# Reading a minibinder's interface with a Nudix hydrolase

Our starting design is an 84-residue minibinder that lays its fourth helix across the target, a Nudix hydrolase domain-containing protein from Micrococcales.

Here is the target: MMTLVGTAATVVLLRDGEHGIEVLLLERPRHTGTFAGAWVFPGGRVDPEDYDAAGSVPPDLEAEPRNPEKDLPAARIAGVRETVEETGLELAPESLVELSCWVPPLQAPKRLRTWFFLAPAPAGEIRLNPGELIDYAWLRPGDALQLHRTGKMLLVAPTFVTLTLLQRFQDAAAALEHAAGAVPETFSSRLLDGYEPDAVIAWHGDEEYPGEGTGQSGDRHRLVMRGSDWRYERN

And here is the starting binder: ESLEDFLRRNRRGGRDDRIAQFILSIYEQFSGDEEALQRFLRALFENFPNLNSRDFRYIYVFIAWFGGGDFDEDDLLDFLRRRR

Here is the predicted structure of the unmutated complex.
Amino acid sequence: MMTLVGTAATVVLLRDGEHGIEVLLLERPRHTGTFAGAWVFPGGRVDPEDYDAAGSVPPDLEAEPRNPEKDLPAARIAGVRETVEETGLELAPESLVELSCWVPPLQAPKRLRTWFFLAPAPAGEIRLNPGELIDYAWLRPGDALQLHRTGKMLLVAPTFVTLTLLQRFQDAAAALEHAAGAVPETFSSRLLDGYEPDAVIAWHGDEEYPGEGTGQSGDRHRLVMRGSDWRYERN
Amino acid sequence: ESLEDFLRRNRRGGRDDRIAQFILSIYEQFSGDEEALQRFLRALFENFPNLNSRDFRYIYVFIAWFGGGDFDEDDLLDFLRRRR
């Protein structure tokens, strides 16, 4: 059983642009001997100090820990802190609305359970943290997905799926209201065999999801990855 | 040395064509530094000379889930060791 090594928080900042909803993406630096830096939402690890500020303790680090909501107060604090550190944008903690919780595949190194929040973009100019971030962009979700498809923007799987799901909202208020009225979904990721050369990750409700949460015949909840041609399938 | 020449030298029969095509698709996705990718692939094959097509889906998931993060070659190698 591969345990978690911690919790992280991610904040999807929303604003209304001329052509619809936009999100803030940040370009991470490239590492020597690794791949190009991904474009990510603001965020980072939940630190011991965030748990202290929340008046809570870190949860047990099991492979599939129960009660992910126990991290939520500390994750909210971490999301605000990381956003200020990375962008200079100050958020009220109460402006963060829970969106989703992501659990990486069992085989992943340094498994971090990540809480995703939505928040309206605060006023102010972005001042990137030098040495940690190269650039930023306010993008419509569909434009970011198209840049990924053409190989011009590296997105990681949770970011790609989140952008896909945000495409349905006309404006920031609609997205925030929807998330506020919903129970946050947990994406417990599992890598499927048998699709080589494609890589396929499944979530609860997919017909091939292993174990508890397997869907019915024909049900889809998966991400199919072939080069830069990614497809999120959910019926 | 071109990425194609590097991959040709590291082939091991018919399944190696699938491995090469998978690695090239990763390169195309990232439009990246070809020399960095070659260095990474060299380290990978030196540590795991018997990789098969199933192993490469784990590499792709690692990149797709953790790409651009604070992960290095040792993290990827540890990831591959654990899946075995």
């Amino acid at each position: 059983m591969m345990t978690l090594v911690g919790t992280a928080a991610t904040v999807v900042l929303l604003r209304d642009g001329e052509h619809g909803i936009e999100v803030l993406l940040l370009e991470r630096p490239r590492h020597t001997g690794t791949f190009a830096g991904a474009w990510v939402f603001p965020g980072g690890r939940v630190d011991p100090e965030d748990y202290d500020a929340a008046g809570s303790v870190p949860p047990d680090l099991e492979a599939e820990p129960r009660n992910p909501e126990k991290d939520l107060p500390a994750a909210r604090i971490a999301g605000v802190r990381e956003t200020v550190e990375e962008t200079g944008l100050e958020l009220a903690p109460e402006s963060l609305v829970e969106l989703s919780c992501w659990v990486p595949p069992l085989q992943a190194p340094k498994r971090l359970r990540t809480w995703f929040f939505l928040a309206p973009a605060p006023a102010g100019e972005i001042r990137l943290n030098p040495g940690e971030l190269i650039d930023y962009a306010w993008l419509r979700p569909g434009d970011a997905l198209q840049l990924h498809r053409t190989g011009k923007m590296l997105l990681v799987a949770p970011t790609f799926v989140t952008l896909t799901l945000l495409q349905r909202f006309q404006d920031a208020a609609a997205a925030l209201e929807h998330a506020a009225g919903a129970v946050p979904e947990t994406f417990s990721s599992r890598l499927l065999d048998g699709y080589e050369p494609d890589a396929v990750i499944a979530w609860h409700g997919d017909e091939e999801y292993p174990g508890e949460g397997t869907g019915q015949s024909g049900d889809r909840h998966r991400l199919v990855m072939r080069g830069s041609d990614w497809r999120y399938e959910r019926n | 040395e071109s990425l194609e020449d590097f991959l040709r030298r590291n082939r091991r029969g018919g399944r190696d064509d699938r491995i090469a095509q998978f690695i090239l698709s990763i390169y195309e996705q990232f439009s990246g530094d070809e020399e960095a990718l070659q260095r990474f692939l060299r380290a990978l094959f030196e540590n795991f000379p018997n990789l098969n097509s199933r192993d490469f889906r784990y590499i792709y998931v690692f990149i797709a889930w953790f790409g651009g993060g604070d992960f290095d070659e040792d993290d990827l190698l540890d990831f591959l060791r654990r899946r075995r």

Every structure and binding effect we discuss is computed, with nothing measured at the bench.

On helix 4, the binder's W65 sits among target W102, P104, P105, A157, P158, S189 and I201. Nearby, binder Y60 lies against target A199 and M225, and binder R57 forms salt bridges with target D193 and E196. Helices 2 and 3 meet target F35, while helix 5 reaches the target loop from Q107 to K110. All changes are made to the binder.

## Trial 1

We look first at Y60K, D70S and E73K, and the prediction is reduced binding. The variant cannot be placed reliably on the target. Binder Y60 had hydrogen-bonded to target W230 and the G227 backbone, and binder D70 had paired with target R28, while binder E73 only grazed target G33. Losing either the tyrosine or the salt bridge could explain the result.

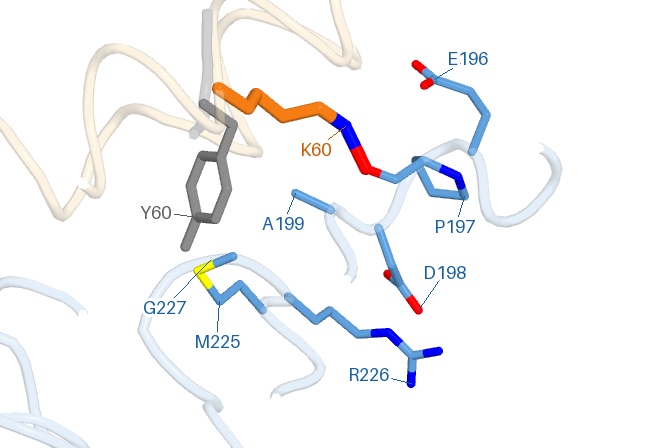
Y60K near target A199, M225 and G227, with the old side chain gray, the new one orange and target residues blue. Only one of the repeated predictions is pictured each time, with dashes for its possible hydrogen bonds; the discussion ignores those that don't recur across predictions.

## Trial 2

Relative to the best design so far, still our starting one, R82M is predicted to bind about the same. The helix 5 arginine rested against target M2 and P109, whereas methionine just brushes M2. Those contacts seem dispensable, and we keep the starting design.

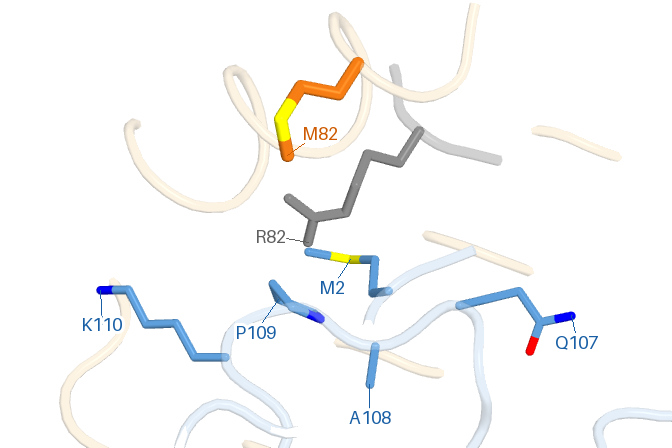
R82M beside target M2 and P109.

## Trial 3

With W65R in place, the modelled binder appears to underperform the starting design. No dependable pose emerges. Tryptophan offers a broad, flat ring to a largely nonpolar site including target P104, P105 and I201, and a flexible, charged arginine is probably a poor substitute there.

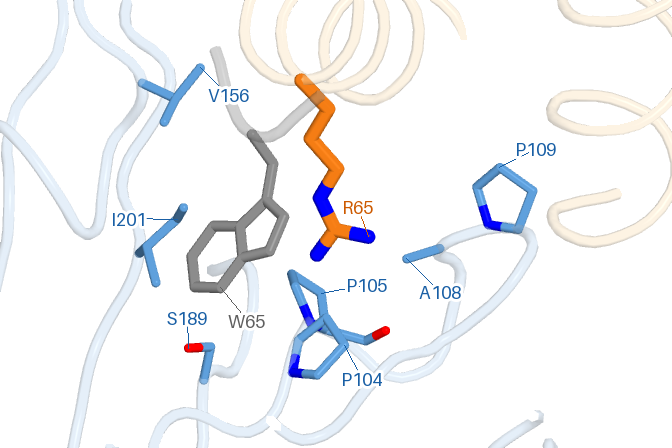
W65R, with the variant laid onto the earlier design's pose, near target P104, P105 and I201.

## Trial 4

Next come S25N, R57V, E73D and F79W, and the prediction is greatly enhanced binding. Binder V57 gives up the arginine's salt bridges and nestles against target L191, E196 and A199. On helix 5, D73 hydrogen-bonds to target T34, and W79 to the target's Q107 backbone, as phenylalanine's ring could not. Binder N25 makes fuller contact with target G227.

Closer fit and new hydrogen bonds plausibly outweigh the lost charge pairs, though we cannot credit any single change. We carry all four forward.

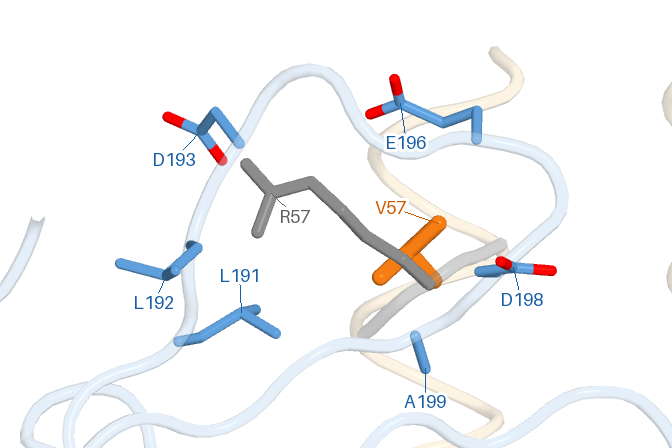
R57V among target L191, D193, E196 and A199.

## Trial 5

Relative to the best design so far, N25D, Q29A, L37V and D73Y together are expected to bind worse. Binder D25 stays against target G227, but A29 loses the glutamine's hydrogen bond to target H148, and V37 withdraws from target T34 and F35. Binder Y73 trades the hydrogen bonds to target T34 for a backbone bond to G33 and contact with F35. Any of these losses might contribute.

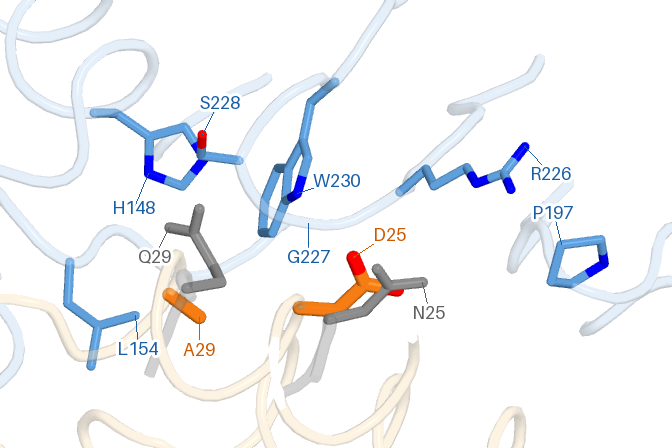
Q29A and N25D near target H148, G227 and W230.

## Trial 6

With A36S, V57L, Y60D and F66H in place, the binder is predicted to fall short of the best design so far. Binder D60 scarcely reaches the target, losing the tyrosine's hydrogen bonds, and L57 loses target L191. Binder H66 gains a hydrogen bond to the target's P109 backbone, while S36 stays peripheral. Both charged replacements for binder Y60 accompany a predicted decline, which suggests that its ring and hydroxyl matter.

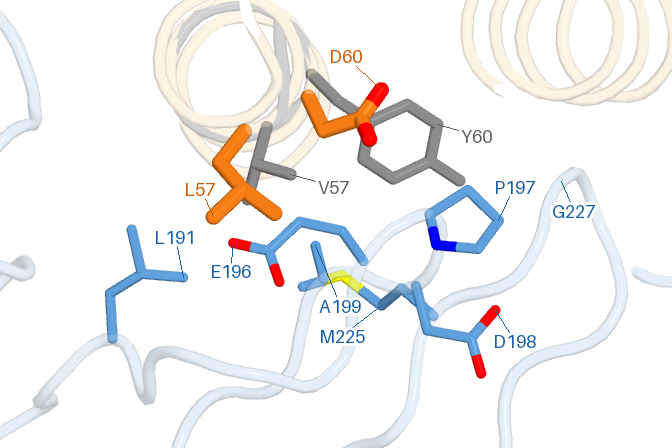
V57L and Y60D near target L191, A199 and M225.

## Trial 7

Now we try F22V alone, and the prediction is enhanced binding. On helix 2, phenylalanine touched target E196 and P197, while valine keeps only P197. Binder S53 now meets target E196 and binder R54 meets target D193, although some contacts elsewhere fade. Perhaps the smaller side chain lets helix 4 settle against this acidic loop. We keep F22V.

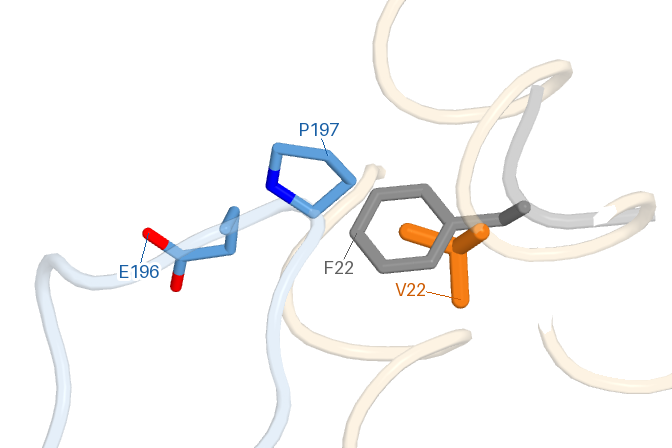
F22V beside target E196 and P197.

## Trial 8

Relative to the best design so far, Q21F, S53Y and Y58W probably bind worse, by the calculation. Binder F21 drifts from target P197, Y53 stays against target E196, and W58 adds target P105 to its neighbours Q107 and L191. Binder R54 loses its close fit with target D193. The larger rings may disturb the seating, but the contacts give no clear answer.

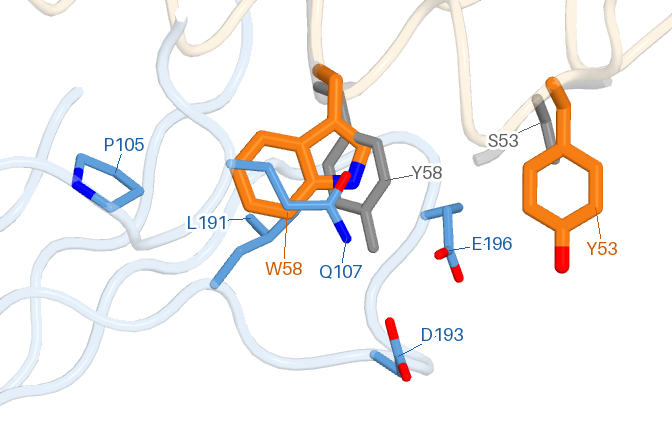
Y58W and S53Y near target P105, Q107, L191 and E196.

## Trial 9

With Q21Y, R54D and A64K in place, the modelled binder appears to fall far behind the best design so far. Its position on the target becomes uncertain. Binder Q21 had lain against target P197, and R54 had a salt bridge to target D193, which aspartate would tend to repel. Binder A64 sat close to target M225 and W230, where a long, charged lysine probably fits badly.

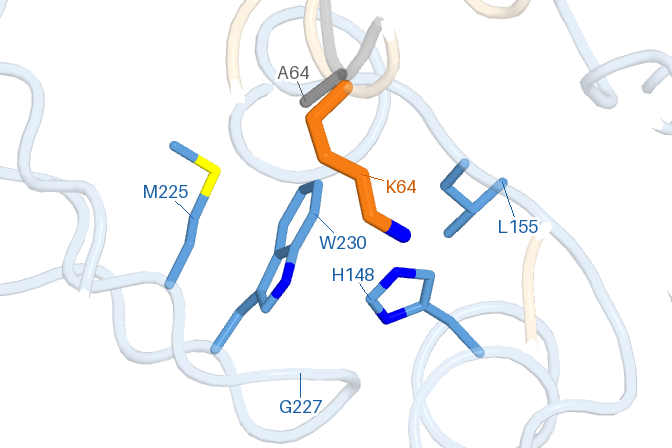
A64K near target L155, M225 and W230.

## Trial 10

We turn to N25Q, S53Y and A64F, and the prediction is sharply reduced binding. Yet binder Q25 gains hydrogen bonds to target D198 and G227, Y53 still touches target E196, and F64 adds target L154. Meanwhile, binder Y60 loses its bond to the target's G227 backbone, and binder F30 leaves target W230. Bulk at position 64 may push its neighbours out of place, though the other changes remain suspects.

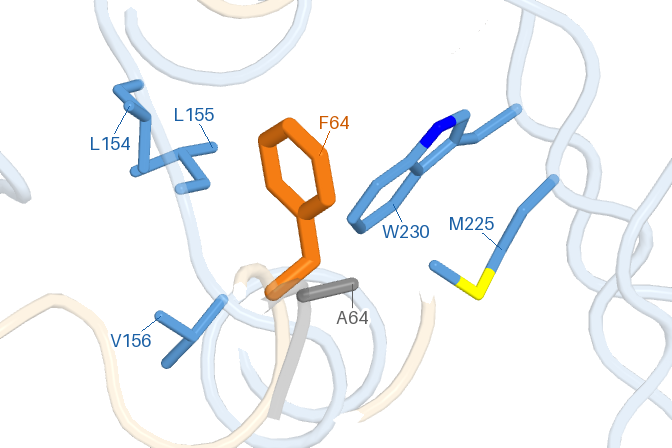
A64F among target L154, M225 and W230.

## Trial 11

Relative to the best design so far, V22Y, F40L and Y58L are expected to bind about equally well. Binder Y22 hydrogen-bonds to the target's P197 backbone, L40 meets target T34 and F35, and L58 preserves contact with target Q107 and L191. So position 58 may not need a ring, and size alone seems not to govern position 22. We leave these changes behind.

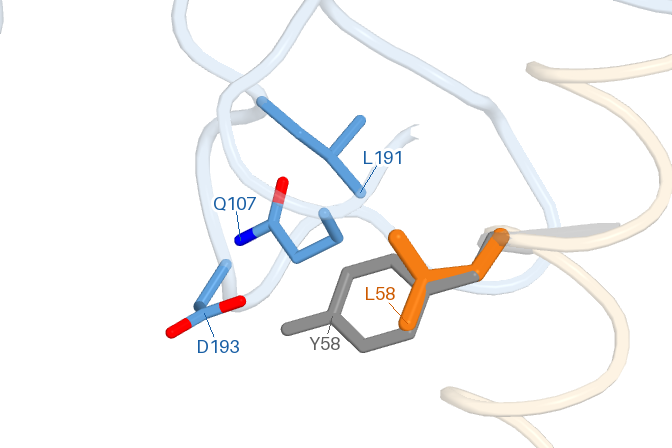
Y58L beside target Q107, L191 and D193.

## Trial 12

With V22M, D33Q, R54D and I63K in place, the binder is predicted to trail the best design so far. Binder M22 keeps target P197, and Q33 only skims the target. Binder D54 loses the salt bridge to target D193 and sits near the like-charged E196. Binder K63 hydrogen-bonds to target T34 but brings charge beside the nonpolar F35. Repulsion at position 54 would fit both trials containing R54D.

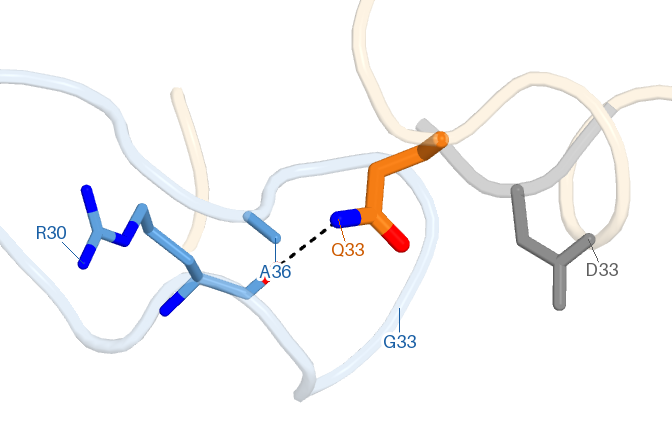
D33Q near target R30, G33 and A36.

## Trial 13

Consider L37V, I63F, A64V and F66L, where the prediction is essentially unchanged binding. Binder V37 loses target F35, while F63 maintains contact with it. Binder V64 retains the backbone hydrogen bond to target A157, and L66 keeps target P109 but loses A108 and K110. These nonpolar exchanges appear tolerated together, but none is carried forward.

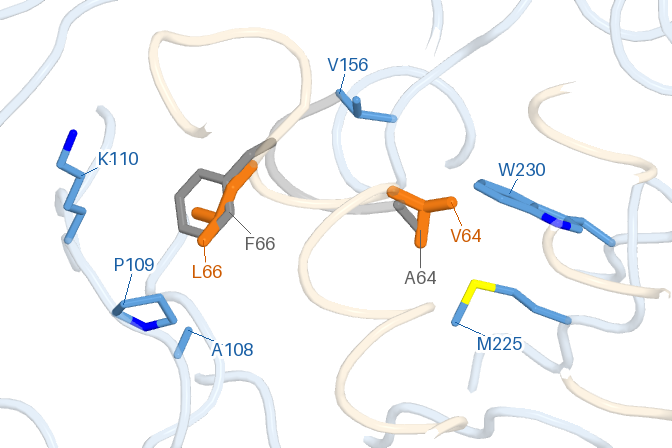
A64V and F66L near target P109, M225 and W230.

## Trial 14

Relative to the best design so far, D33N, A64G and F66Y probably bind the same, according to the modelling. Binder N33 remains marginal, and Y66 hydrogen-bonds to the target backbone at P109 and K110. Binder G64 loses target M225 and W230 but keeps its backbone bond to A157, suggesting that this position mainly needs to allow close approach. We retain the previous design.

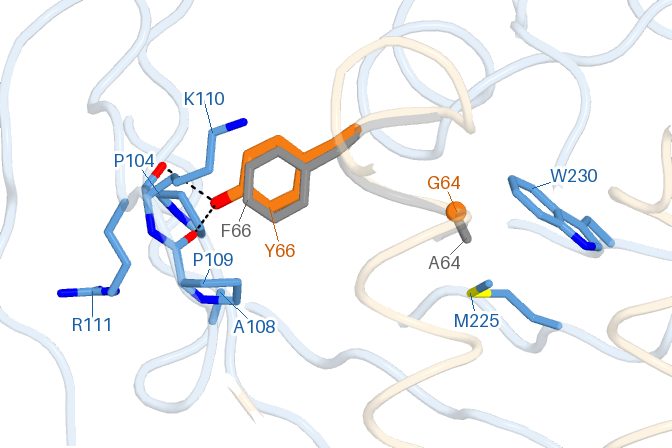
F66Y and A64G near target P109, K110, M225 and W230.

## Trial 15

With Q21E in place, the modelled binder appears to match the best design so far. Glutamate rests against target P197 just as the similarly shaped glutamine did, so charge seems to matter little here. We stay with glutamine.

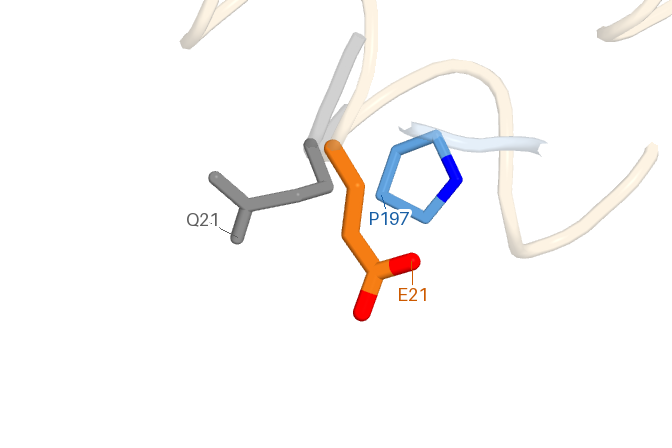
Q21E beside target P197.

## Trial 16

We look at S2T, Q29A and G32A, and the prediction is enhanced binding. Binder A29 gives up target H148, S228 and W230 and sits against G227. Binder T2 makes no lasting target contact, A32 only grazes target T34, and binder D73 gains a hydrogen bond to the T34 backbone.

The contacts do not readily explain the gain, though replacing glycine may stiffen the binder's loop. Q29A also appeared in trial 5, so its own effect is unresolved. We keep all three changes.

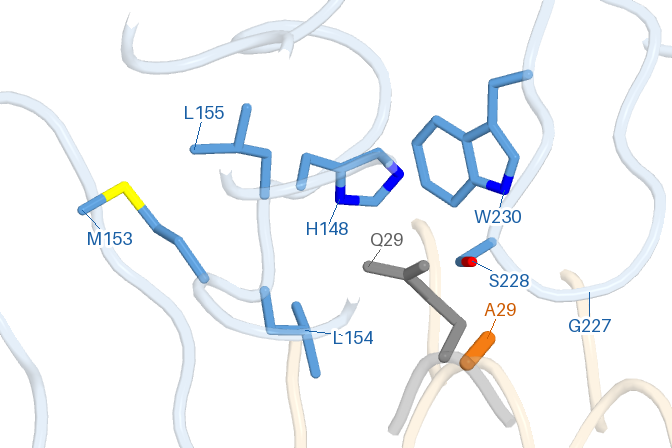
Q29A near target H148, G227, S228 and W230.

## What this target asks of a binder

The best design overall comes from trial 16 and carries S2T, F22V, S25N, Q29A, G32A, R57V, E73D and F79W. It has a confidently modelled interface and is predicted to bind far better than the start.

Here is its sequence: ETLEDFLRRNRRGGRDDRIAQVILNIYEAFSADEEALQRFLRALFENFPNLNSRDFVYIYVFIAWFGGGDFDDDDLLDWLRRRR

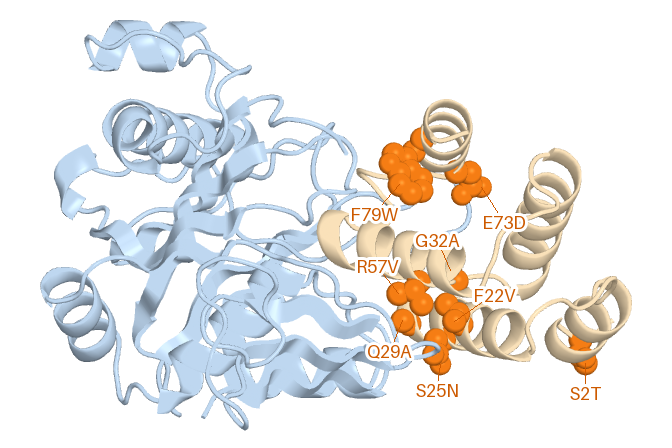
The whole final complex, with the target pale blue, the binder pale orange and side chains that differ from the start as orange spheres.

The predictions favor a largely nonpolar face on binder helix 4. That means tryptophan at 65 among the target's prolines, tyrosine at 60 bonding to target G227 and W230, and a small residue at 64 whose backbone meets target A157. Binder positions 58, 63 and 66 appear more accommodating, accepting certain aromatic or aliphatic side chains.

Around that core, they favor valine at binder position 22 against target P197, and arginine at 54 facing target D193. Binder N25, V57, D73 and W79 are favored as a set, combining close fit with hydrogen bonds to the target's loops. The binder also retains F30 against target F35, and D70 and D75 paired with target R28 and K110.

The predictions argue against charge at binder positions 60 and 65, bulk at 64, and an acid at 54, though only W65R was tested alone. Above all, they favor preserving the fit of the central helix, since added contacts do not reliably improve predicted binding.